Biochemist: What is the target, and what do we start from?

Structural biologist: The target is a MarR family transcriptional regulator from Eubacteriales, and the binder is a nanobody, numbered sequentially along its chain. All structures are computed, and each binding change comes from a model's rating of the predicted interface, not from measurement.

Biochemist: So the target sequence is: MKNIGKMIHVIDVKLKRKIDRLADEYNLTLIQFIAMEHIFIASKKGDVFQRDLEAALDVRRSTISNVLGILENKGYIRRESVVCDARLKKLVLTSAGESTFIEFEQRLAQDEAQDFQVFTDDEMETLLRLLKRLSETIK

And the starting nanobody is: EVQLVESGGGLVQAGGSLRLSCAASGSISRIYMAGWYRQAPGKQRVVVASIRSDGDTMYSNSVKGRFTISRDNAKNTVYLQMNSLKPEDTAVYYCWLLARNGAQYWGQGTQVTVSS

In silico complex, binder last:
Amino acid sequence: MKNIGKMIHVIDVKLKRKIDRLADEYNLTLIQFIAMEHIFIASKKGDVFQRDLEAALDVRRSTISNVLGILENKGYIRRESVVCDARLKKLVLTSAGESTFIEFEQRLAQDEAQDFQVFTDDEMETLLRLLKRLSETIK
Amino acid sequence: EVQLVESGGGLVQAGGSLRLSCAASGSISRIYMAGWYRQAPGKQRVVVASIRSDGDTMYSNSVKGRFTISRDNAKNTVYLQMNSLKPEDTAVYYCWLLARNGAQYWGQGTQVTVSS
């Protein structure tokens, strides 16, 4: 009997290595990319602040401050004052940051398509359905 | 030998609408992901919208709420509905398709011009 949990872990480690290699081509670390991703997605629902990333990424304030500083220096994010409170600085992706993030996502999609060629369309549909069900069940 | 056929571009007044279509000619495996890019005069080509095989979509902030990407998997065709057009939307629009076998295809581009 094979251990499904161990198999998922091994696959995850392999996928993370590929993501790290791709991020390196953009002179980004994985956590920097994840921060950009969170800002992009969360901006759909409202203003995003540093404390939101601290909570979402479960990292210390000093770590996220360094990540954001690097992203700001690269021109991928900026800080904007909130109208109702000038002390609050929301995080936004610049046009360059948004373009870089979306290009990165599309290159990941290309790599995924190449990796998953081993499955038929029906097998892939079944796999996605089963993984989604498992993901929603595990707490 | 797959070619993308883009259509629906043209001249429109501000506030108007256009619908772009992009169809793959020839034999192609299923679309894994598709998107639209645009390039304004003197600027870099940038992403406008994308759609994955599961229907998940992404939009640049400049077009969110105004543009809608969709696709017809049976026809291997991707659409971009562009509403509330602004002069700053003026650009050449390029279709991009990522097939499930990992192959990428780009269209030749279609001009969209929005006049005030």
């Amino acid at each position: 009997m094979k251990n499904i949990g161990k198999m998922i872990h091994v696959i995850d480690v392999k996928l993370k290595r590929k993501i790290d290699r791709l991020a390196d081509e953009y002179n980004l670390t994985l956590i920097q990319f994840i921060a950009m991703e969170h800002i992009f997605i969360a901006s759909k629902k409202g203003d995003v602040f540093q404390r939101d990333l601290e909570a979402a990424l479960d990292v210390r304030r000093s770590t996220i401050s360094n990540v954001l500083g690097i992203l700001e220096n690269k021109g991928y994010i900026r800080r904007e004052s909130v109208v109702c409170d000038a002390r609050l600085k929301k995080l936004v992706l610049t046009s360059a940051g948004e373009s870089t993030f979306i290009e990165f996502e599309q290159r990941l999609a290309q790599d995924e398509a190449q990796d998953f060629q081993v499955f038929t369309d029906d097998e892939m549909e079944t796999l996605l359905r089963l993984l989604k069900r498992l993901s929603e069940t595990i707490k | 030998e797959v070619q993308l056929v883009e259509s629906g571009g043209g001249l429109v007044q501000a506030g108007g609408s256009l619908r772009l279509s992009c169809a793959a000619s020839g034999s192609i495996s299923r679309i894994y992901m598709a998107g639209w890019y645009r390039q304004a005069p003197g600027k870099q080509r940038v992403v406008v919208a994308s759609i994955r095989s599961d229907g998940d979509t992404m939009y640049s902030n400049s077009v969110k709420g105004r543009f809608t990407i969709s696709r017809d998997n049976a026809k291997n065709t991707v659409y971009l509905q562009m509403n509330s057009l602004k002069p700053e939307d003026t650009a050449v629009y390029y279709c991009w398709l990522l097939a499930r076998n990992g192959a990428q295809y780009w269209g030749q581009g279609t001009q969209v011009t929005v006049s005030s």

How does it sit?

Structural biologist: Mostly along the target's helix running through Glu98, Ile102, Gln106, Ala109 and Glu112, using framework residues as well as all three CDRs. CDR2 also reaches the target's Phe40, while CDR1 and CDR3 approach its Asp121.

Biochemist: The first step is R100V, in CDR3.

Structural biologist: It is predicted to impair binding severely. The binder's Arg100 forms a salt bridge with the target's Asp121 and hydrogen bonds to the backbone of Phe116, Phe119 and Thr120. Valine's short, nonpolar side chain can do neither, which probably explains why the model cannot place the variant reliably.

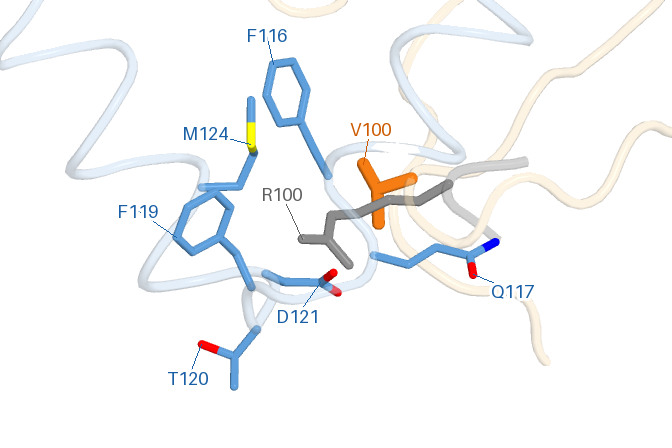
R100V near the target's Phe116, Phe119 and Asp121, with the old side chain gray, the new one orange and target residues blue. These views use one predicted model apiece and draw its polar contacts as dashes; the discussion ignores those that don't recur across predictions.

Biochemist: What about Y32F, in CDR1?

Structural biologist: That is predicted to be harmful. Tyr32 rests against the target's Ala109, Glu112 and Ala113 and hydrogen bonds to Glu112. Phenylalanine lacks the hydroxyl, which may matter in this design, but the pose is too uncertain to tell.

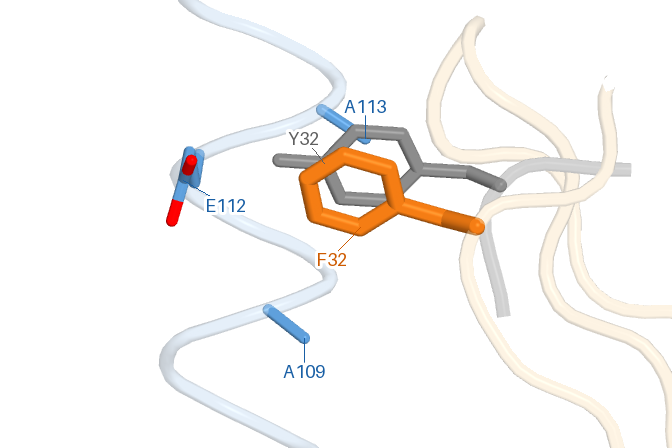
Y32F beside the target's Ala109, Glu112 and Ala113.

Biochemist: And Y59W/R100E, spanning CDR2 and CDR3?

Structural biologist: The pair is inferior by the score, with no dependable pose. Tyr59 only grazes the target's Phe40, whereas glutamate at 100 would bring a negative charge toward its Asp121. Repulsion is plausible, though the two mutations cannot be separated.

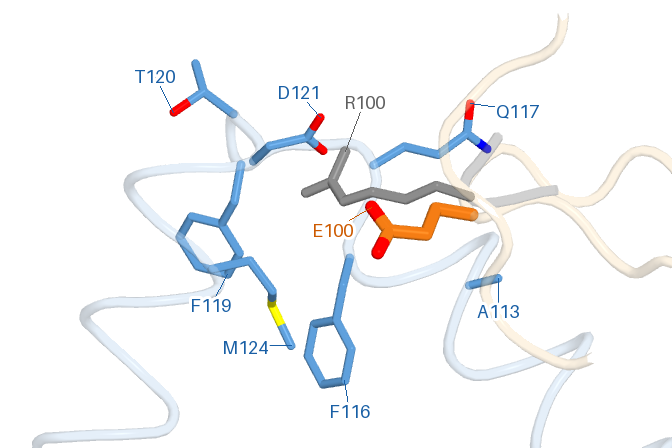
R100E, overlaid on the earlier pose, near the target's Phe116 and Asp121.

Biochemist: How does R30N fare in CDR1?

Structural biologist: It is predicted to be deleterious. Arg30 lies against the target's Asp121, and the shorter, uncharged asparagine leaves the placement uncertain. A long, positive side chain seems to suit that acidic spot.

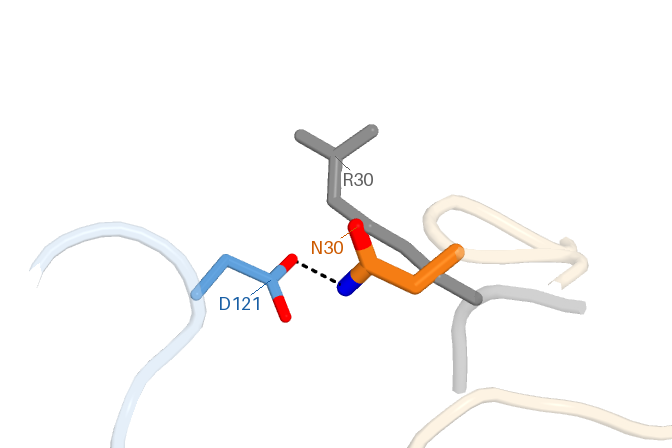
R30N beside the target's Asp121.

Biochemist: What does G102E do in CDR3?

Structural biologist: The variant is far less likely to bind, by the model, and has no convincing pose. Gly102 just brushes the target's Gln110, Ala113 and Gln114. Those contacts explain little; perhaps the loop needs glycine's small size or backbone freedom.

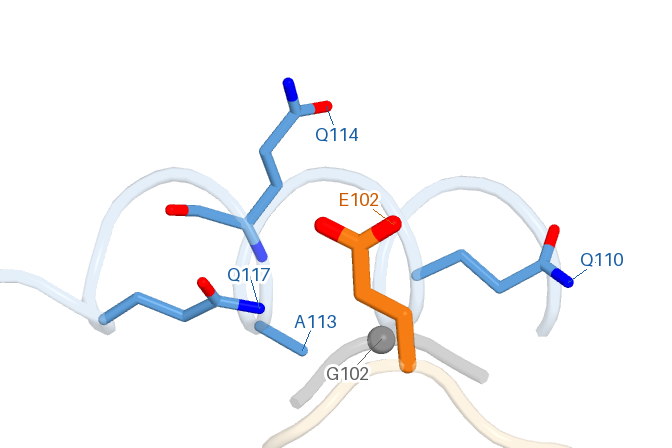
G102E near the target's Gln110, Ala113 and Gln114.

Biochemist: And R100V/G102L, in the same loop?

Structural biologist: Again the mutations are predicted to impair binding severely, and the pose is unresolved. Arginine's polar contacts are forfeited and bulk replaces glycine. Since R100V alone costs so much, we learn little about leucine.

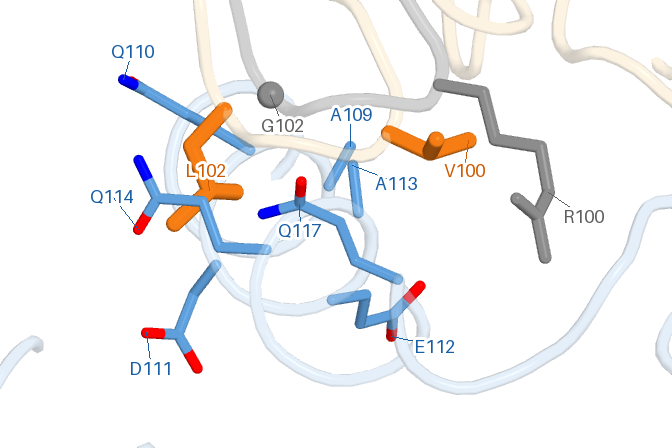
R100V/G102L, overlaid on the earlier pose, near the target's Gln110, Ala113 and Gln117.

Biochemist: What about S50G/N101L, in CDR2 and CDR3?

Structural biologist: Together they are predicted to be very harmful, leaving no reliable placement. Ser50 hardly reaches the target's Gln106, and Asn101 only skims its Gln117. Such light contacts do not account for the drop.

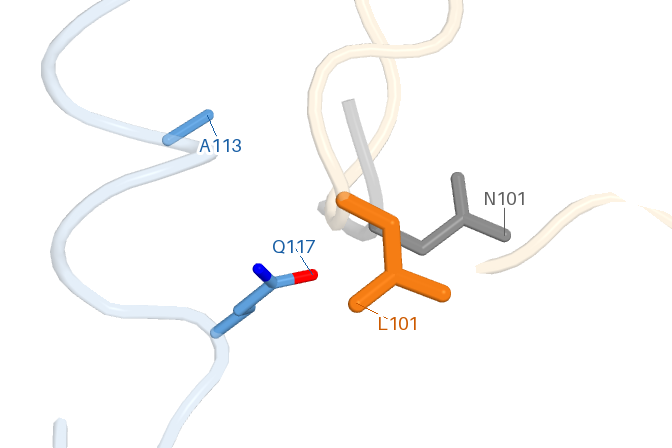
N101L near the target's Ala113 and Gln117.

Biochemist: And M58V/L98I, also in CDR2 and CDR3?

Structural biologist: This pair is predicted to improve binding, and becomes the working design. Met58 lies against the target's Phe40 and Glu105; valine keeps Phe40 and trades the glutamate for nonpolar Ile102. Ile98 retains leucine's contacts with Ala109 and Gln110 and adds Gln106, although the binder's Met33 and Tyr37 stop packing there. The branched side chains may fit better, but neither can be credited alone.

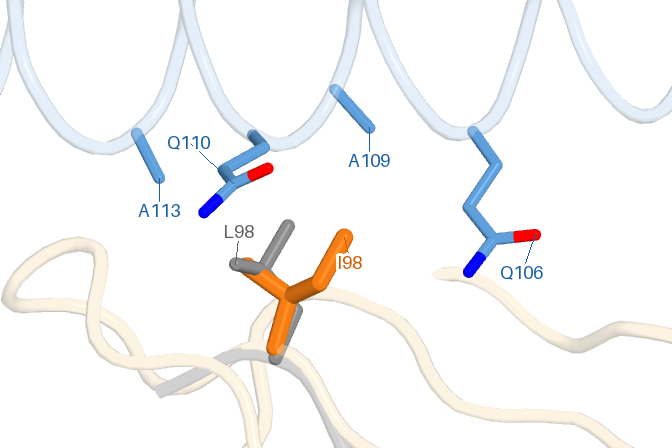
L98I against the target's Gln106, Ala109 and Gln110.

Biochemist: On that background, how does Y32F/R52Y do in CDR1 and CDR2?

Structural biologist: It is inferior by the score. Phe32 keeps tyrosine's packing but loses the hydrogen bond to the target's Glu112. Arg52's salt bridges to Glu105 and Glu112 give way to a hydrogen bond from Tyr52 to Glu105. The binder's Tyr37 and Arg100 gain some packing, apparently too little to compensate.

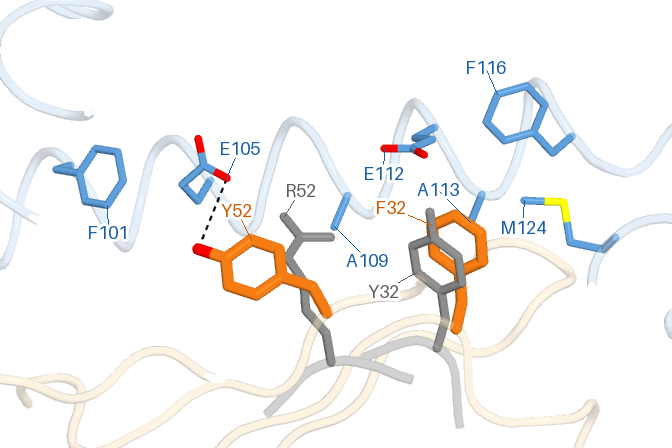
Y32F/R52Y near the target's Glu105, Ala109 and Glu112.

Biochemist: What about T57L/Y59R, both in CDR2?

Structural biologist: They are predicted to be deleterious. Thr57's backbone hydrogen bonds to the target's Lys44, while Leu57 makes no lasting contact. Arg59 picks up a backbone bond to that lysine, but it also brings like charges close, which may contribute.

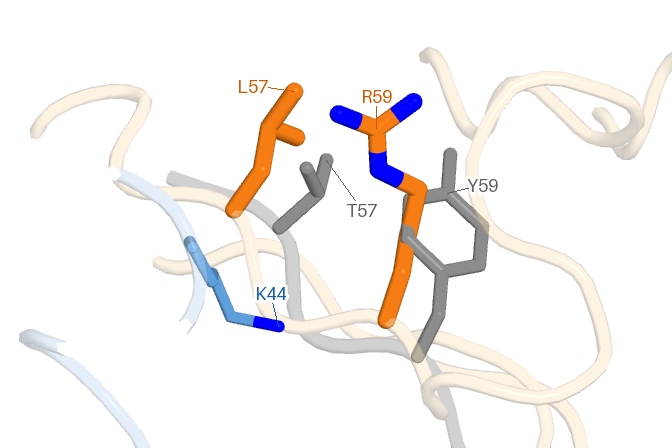
T57L/Y59R beside the target's Lys44.

Biochemist: And W96L/Q104N, at either end of CDR3?

Structural biologist: By the model, that variant is much less likely to bind. Trp96 presses on the target's Gln106, and Gln104 on its Gln110. Both replacements are smaller and may fall short of the helix, though no trustworthy pose emerges to show it.

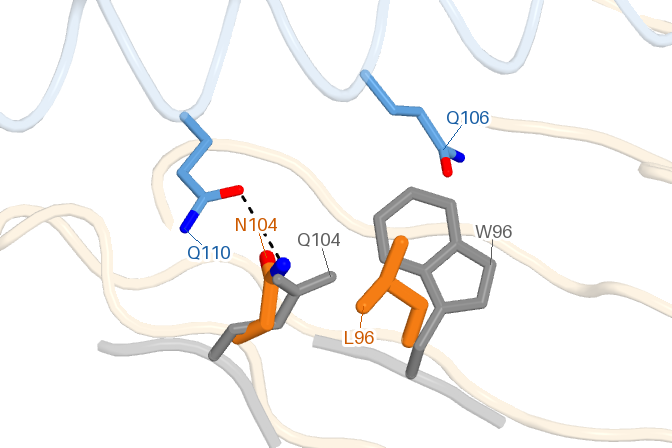
W96L/Q104N near the target's Gln106 and Gln110.

Biochemist: How about W96L/R100P in that loop?

Structural biologist: It is far inferior by the score, and its placement is uncertain. The large ring against the target's Gln106 goes, as do arginine's bonds to Phe116, Phe119 and Asp121. Proline also constrains the backbone, so several causes are possible.

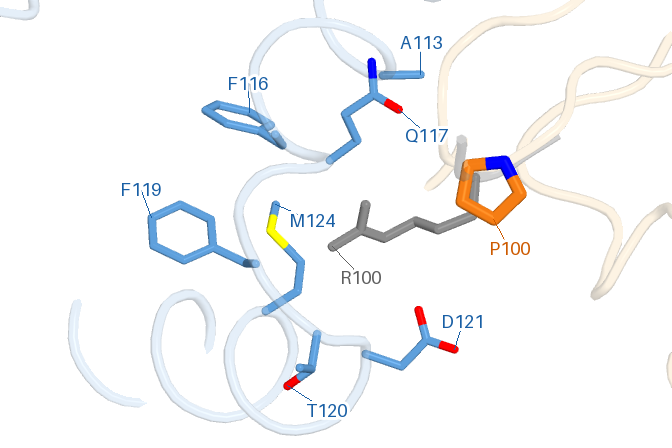
R100P, overlaid on the earlier pose, near the target's Phe116, Phe119 and Asp121.

Biochemist: What does Y32F/A99D do, in CDR1 and CDR3?

Structural biologist: It is predicted to be beneficial, so the working design takes both mutations. Phe32 gives up the hydrogen bond to the target's Glu112 but extends its packing to Phe116. Asp99, like alanine, scarcely meets Ala113. Elsewhere, the binder's Val47 gains a contact with Glu98, Thr57 with Lys44 and Val58 with Ile41, while Asn61 loses a hydrogen bond to Glu98. Given its earlier outcomes, Y32F seems to depend on context, and its share here is unknown.

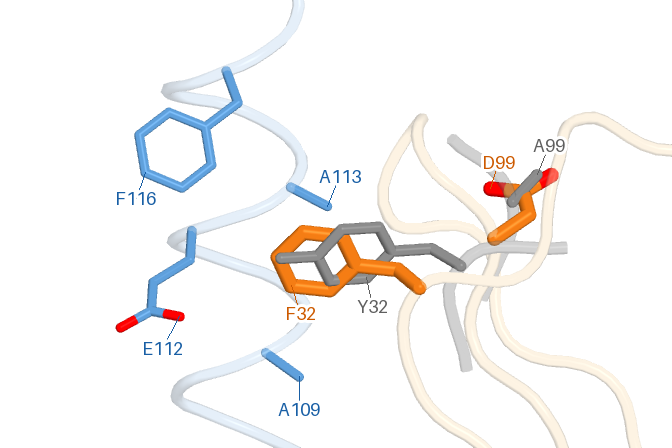
Y32F/A99D near the target's Ala109, Glu112, Ala113 and Phe116.

Biochemist: And W96H, by itself in CDR3?

Structural biologist: That is predicted to be very harmful. Trp96 rests on the target's Gln106, and with histidine the model finds no secure pose. Considering the leucine variants too, I infer that the site needs tryptophan's broad surface.

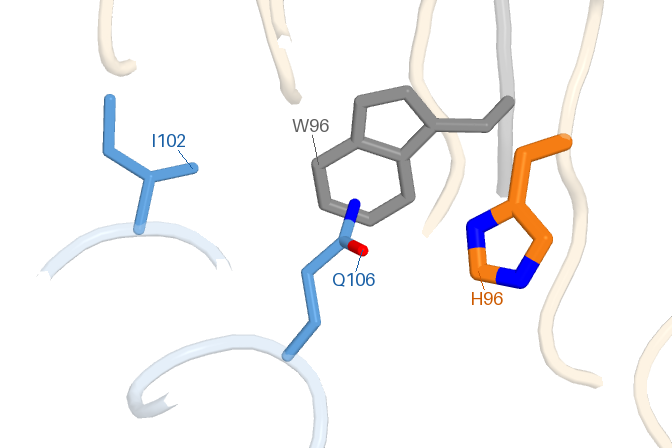
W96H near the target's Ile102 and Gln106.

Biochemist: What about R52L, in CDR2?

Structural biologist: It is predicted to be helpful, and joins the working design. Arg52's salt bridge to the target's Glu105 is exchanged for leucine packing against Ile41 and Phe101. The binder's Met33 also gains contact with Gln106, Tyr59 with Lys44 and Trp96 with Ile102. Leucine seems to fit a hydrophobic patch that tyrosine, in its paired trial, does not engage.

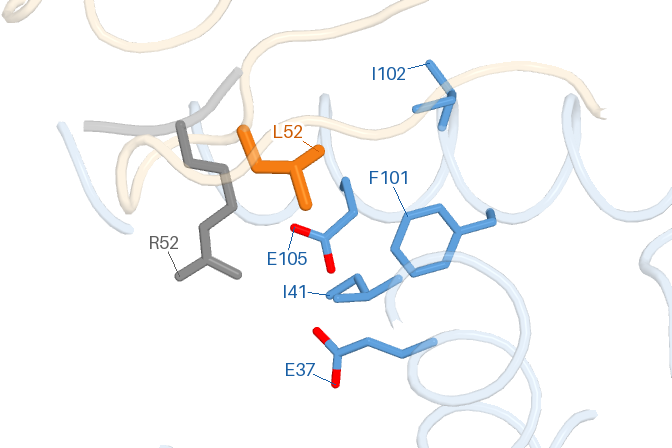
R52L among the target's Ile41, Phe101 and Glu105.

Biochemist: And Y59L/R100Y, in CDR2 and CDR3?

Structural biologist: The pair is predicted to impair binding greatly, leaving the pose in doubt. Tyr59 now lies along the target's Lys44, and leucine removes that ring. Tyrosine at 100 cannot form the salt bridge to Asp121. Either could matter, though every variant lacking Arg100 fares poorly.

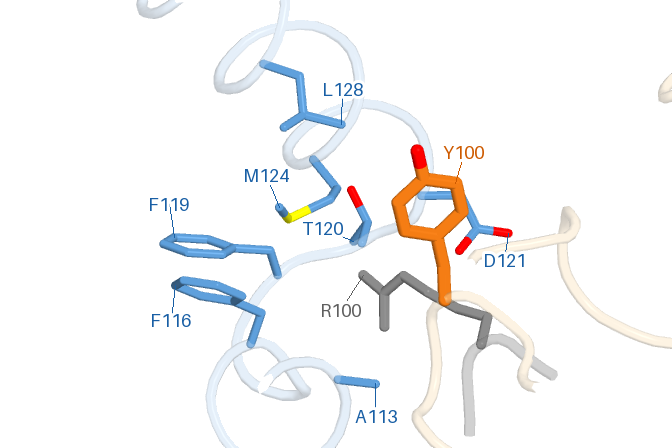
R100Y near the target's Phe116, Phe119 and Asp121.

Biochemist: Which design comes out best?

Structural biologist: The one carrying Y32F/R52L/M58V/L98I/A99D, which is far superior to the start by the score and has a confidently predicted interface: EVQLVESGGGLVQAGGSLRLSCAASGSISRIFMAGWYRQAPGKQRVVVASILSDGDTVYSNSVKGRFTISRDNAKNTVYLQMNSLKPEDTAVYYCWLIDRNGAQYWGQGTQVTVSS

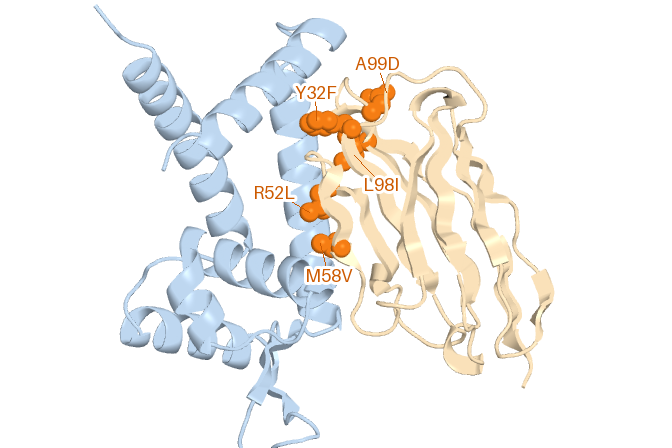
The final complex, with the target pale blue, the binder pale orange and side chains that differ from the start as orange spheres.

Biochemist: So what does this target want from a binder?

Structural biologist: The predictions favor positive side chains around the target's Asp121: arginine at binder position 30, and especially at 100, where it also bonds to the target's backbone. Along the helix they favor tryptophan at 96 against Ile102 and Gln106, with isoleucine at 98 and an aromatic ring at 32 covering the stretch up to Ala113. The patch formed by the target's Phe40, Ile41 and Phe101 suits compact hydrophobic residues, here Leu52 and Val58. At the edge, the binder's Asp56, Thr57 and Tyr59 hold the target's Lys44, while Ser60 and Asn61 hydrogen bond to its Glu98.

They argue against replacing either arginine, shrinking Trp96 or putting a large side chain in place of Gly102, whose backbone bonds to the target's Gln110 in the best design. A lightly contacting position is not necessarily free to change, and a salt bridge can be worth trading for hydrophobic packing, as at position 52.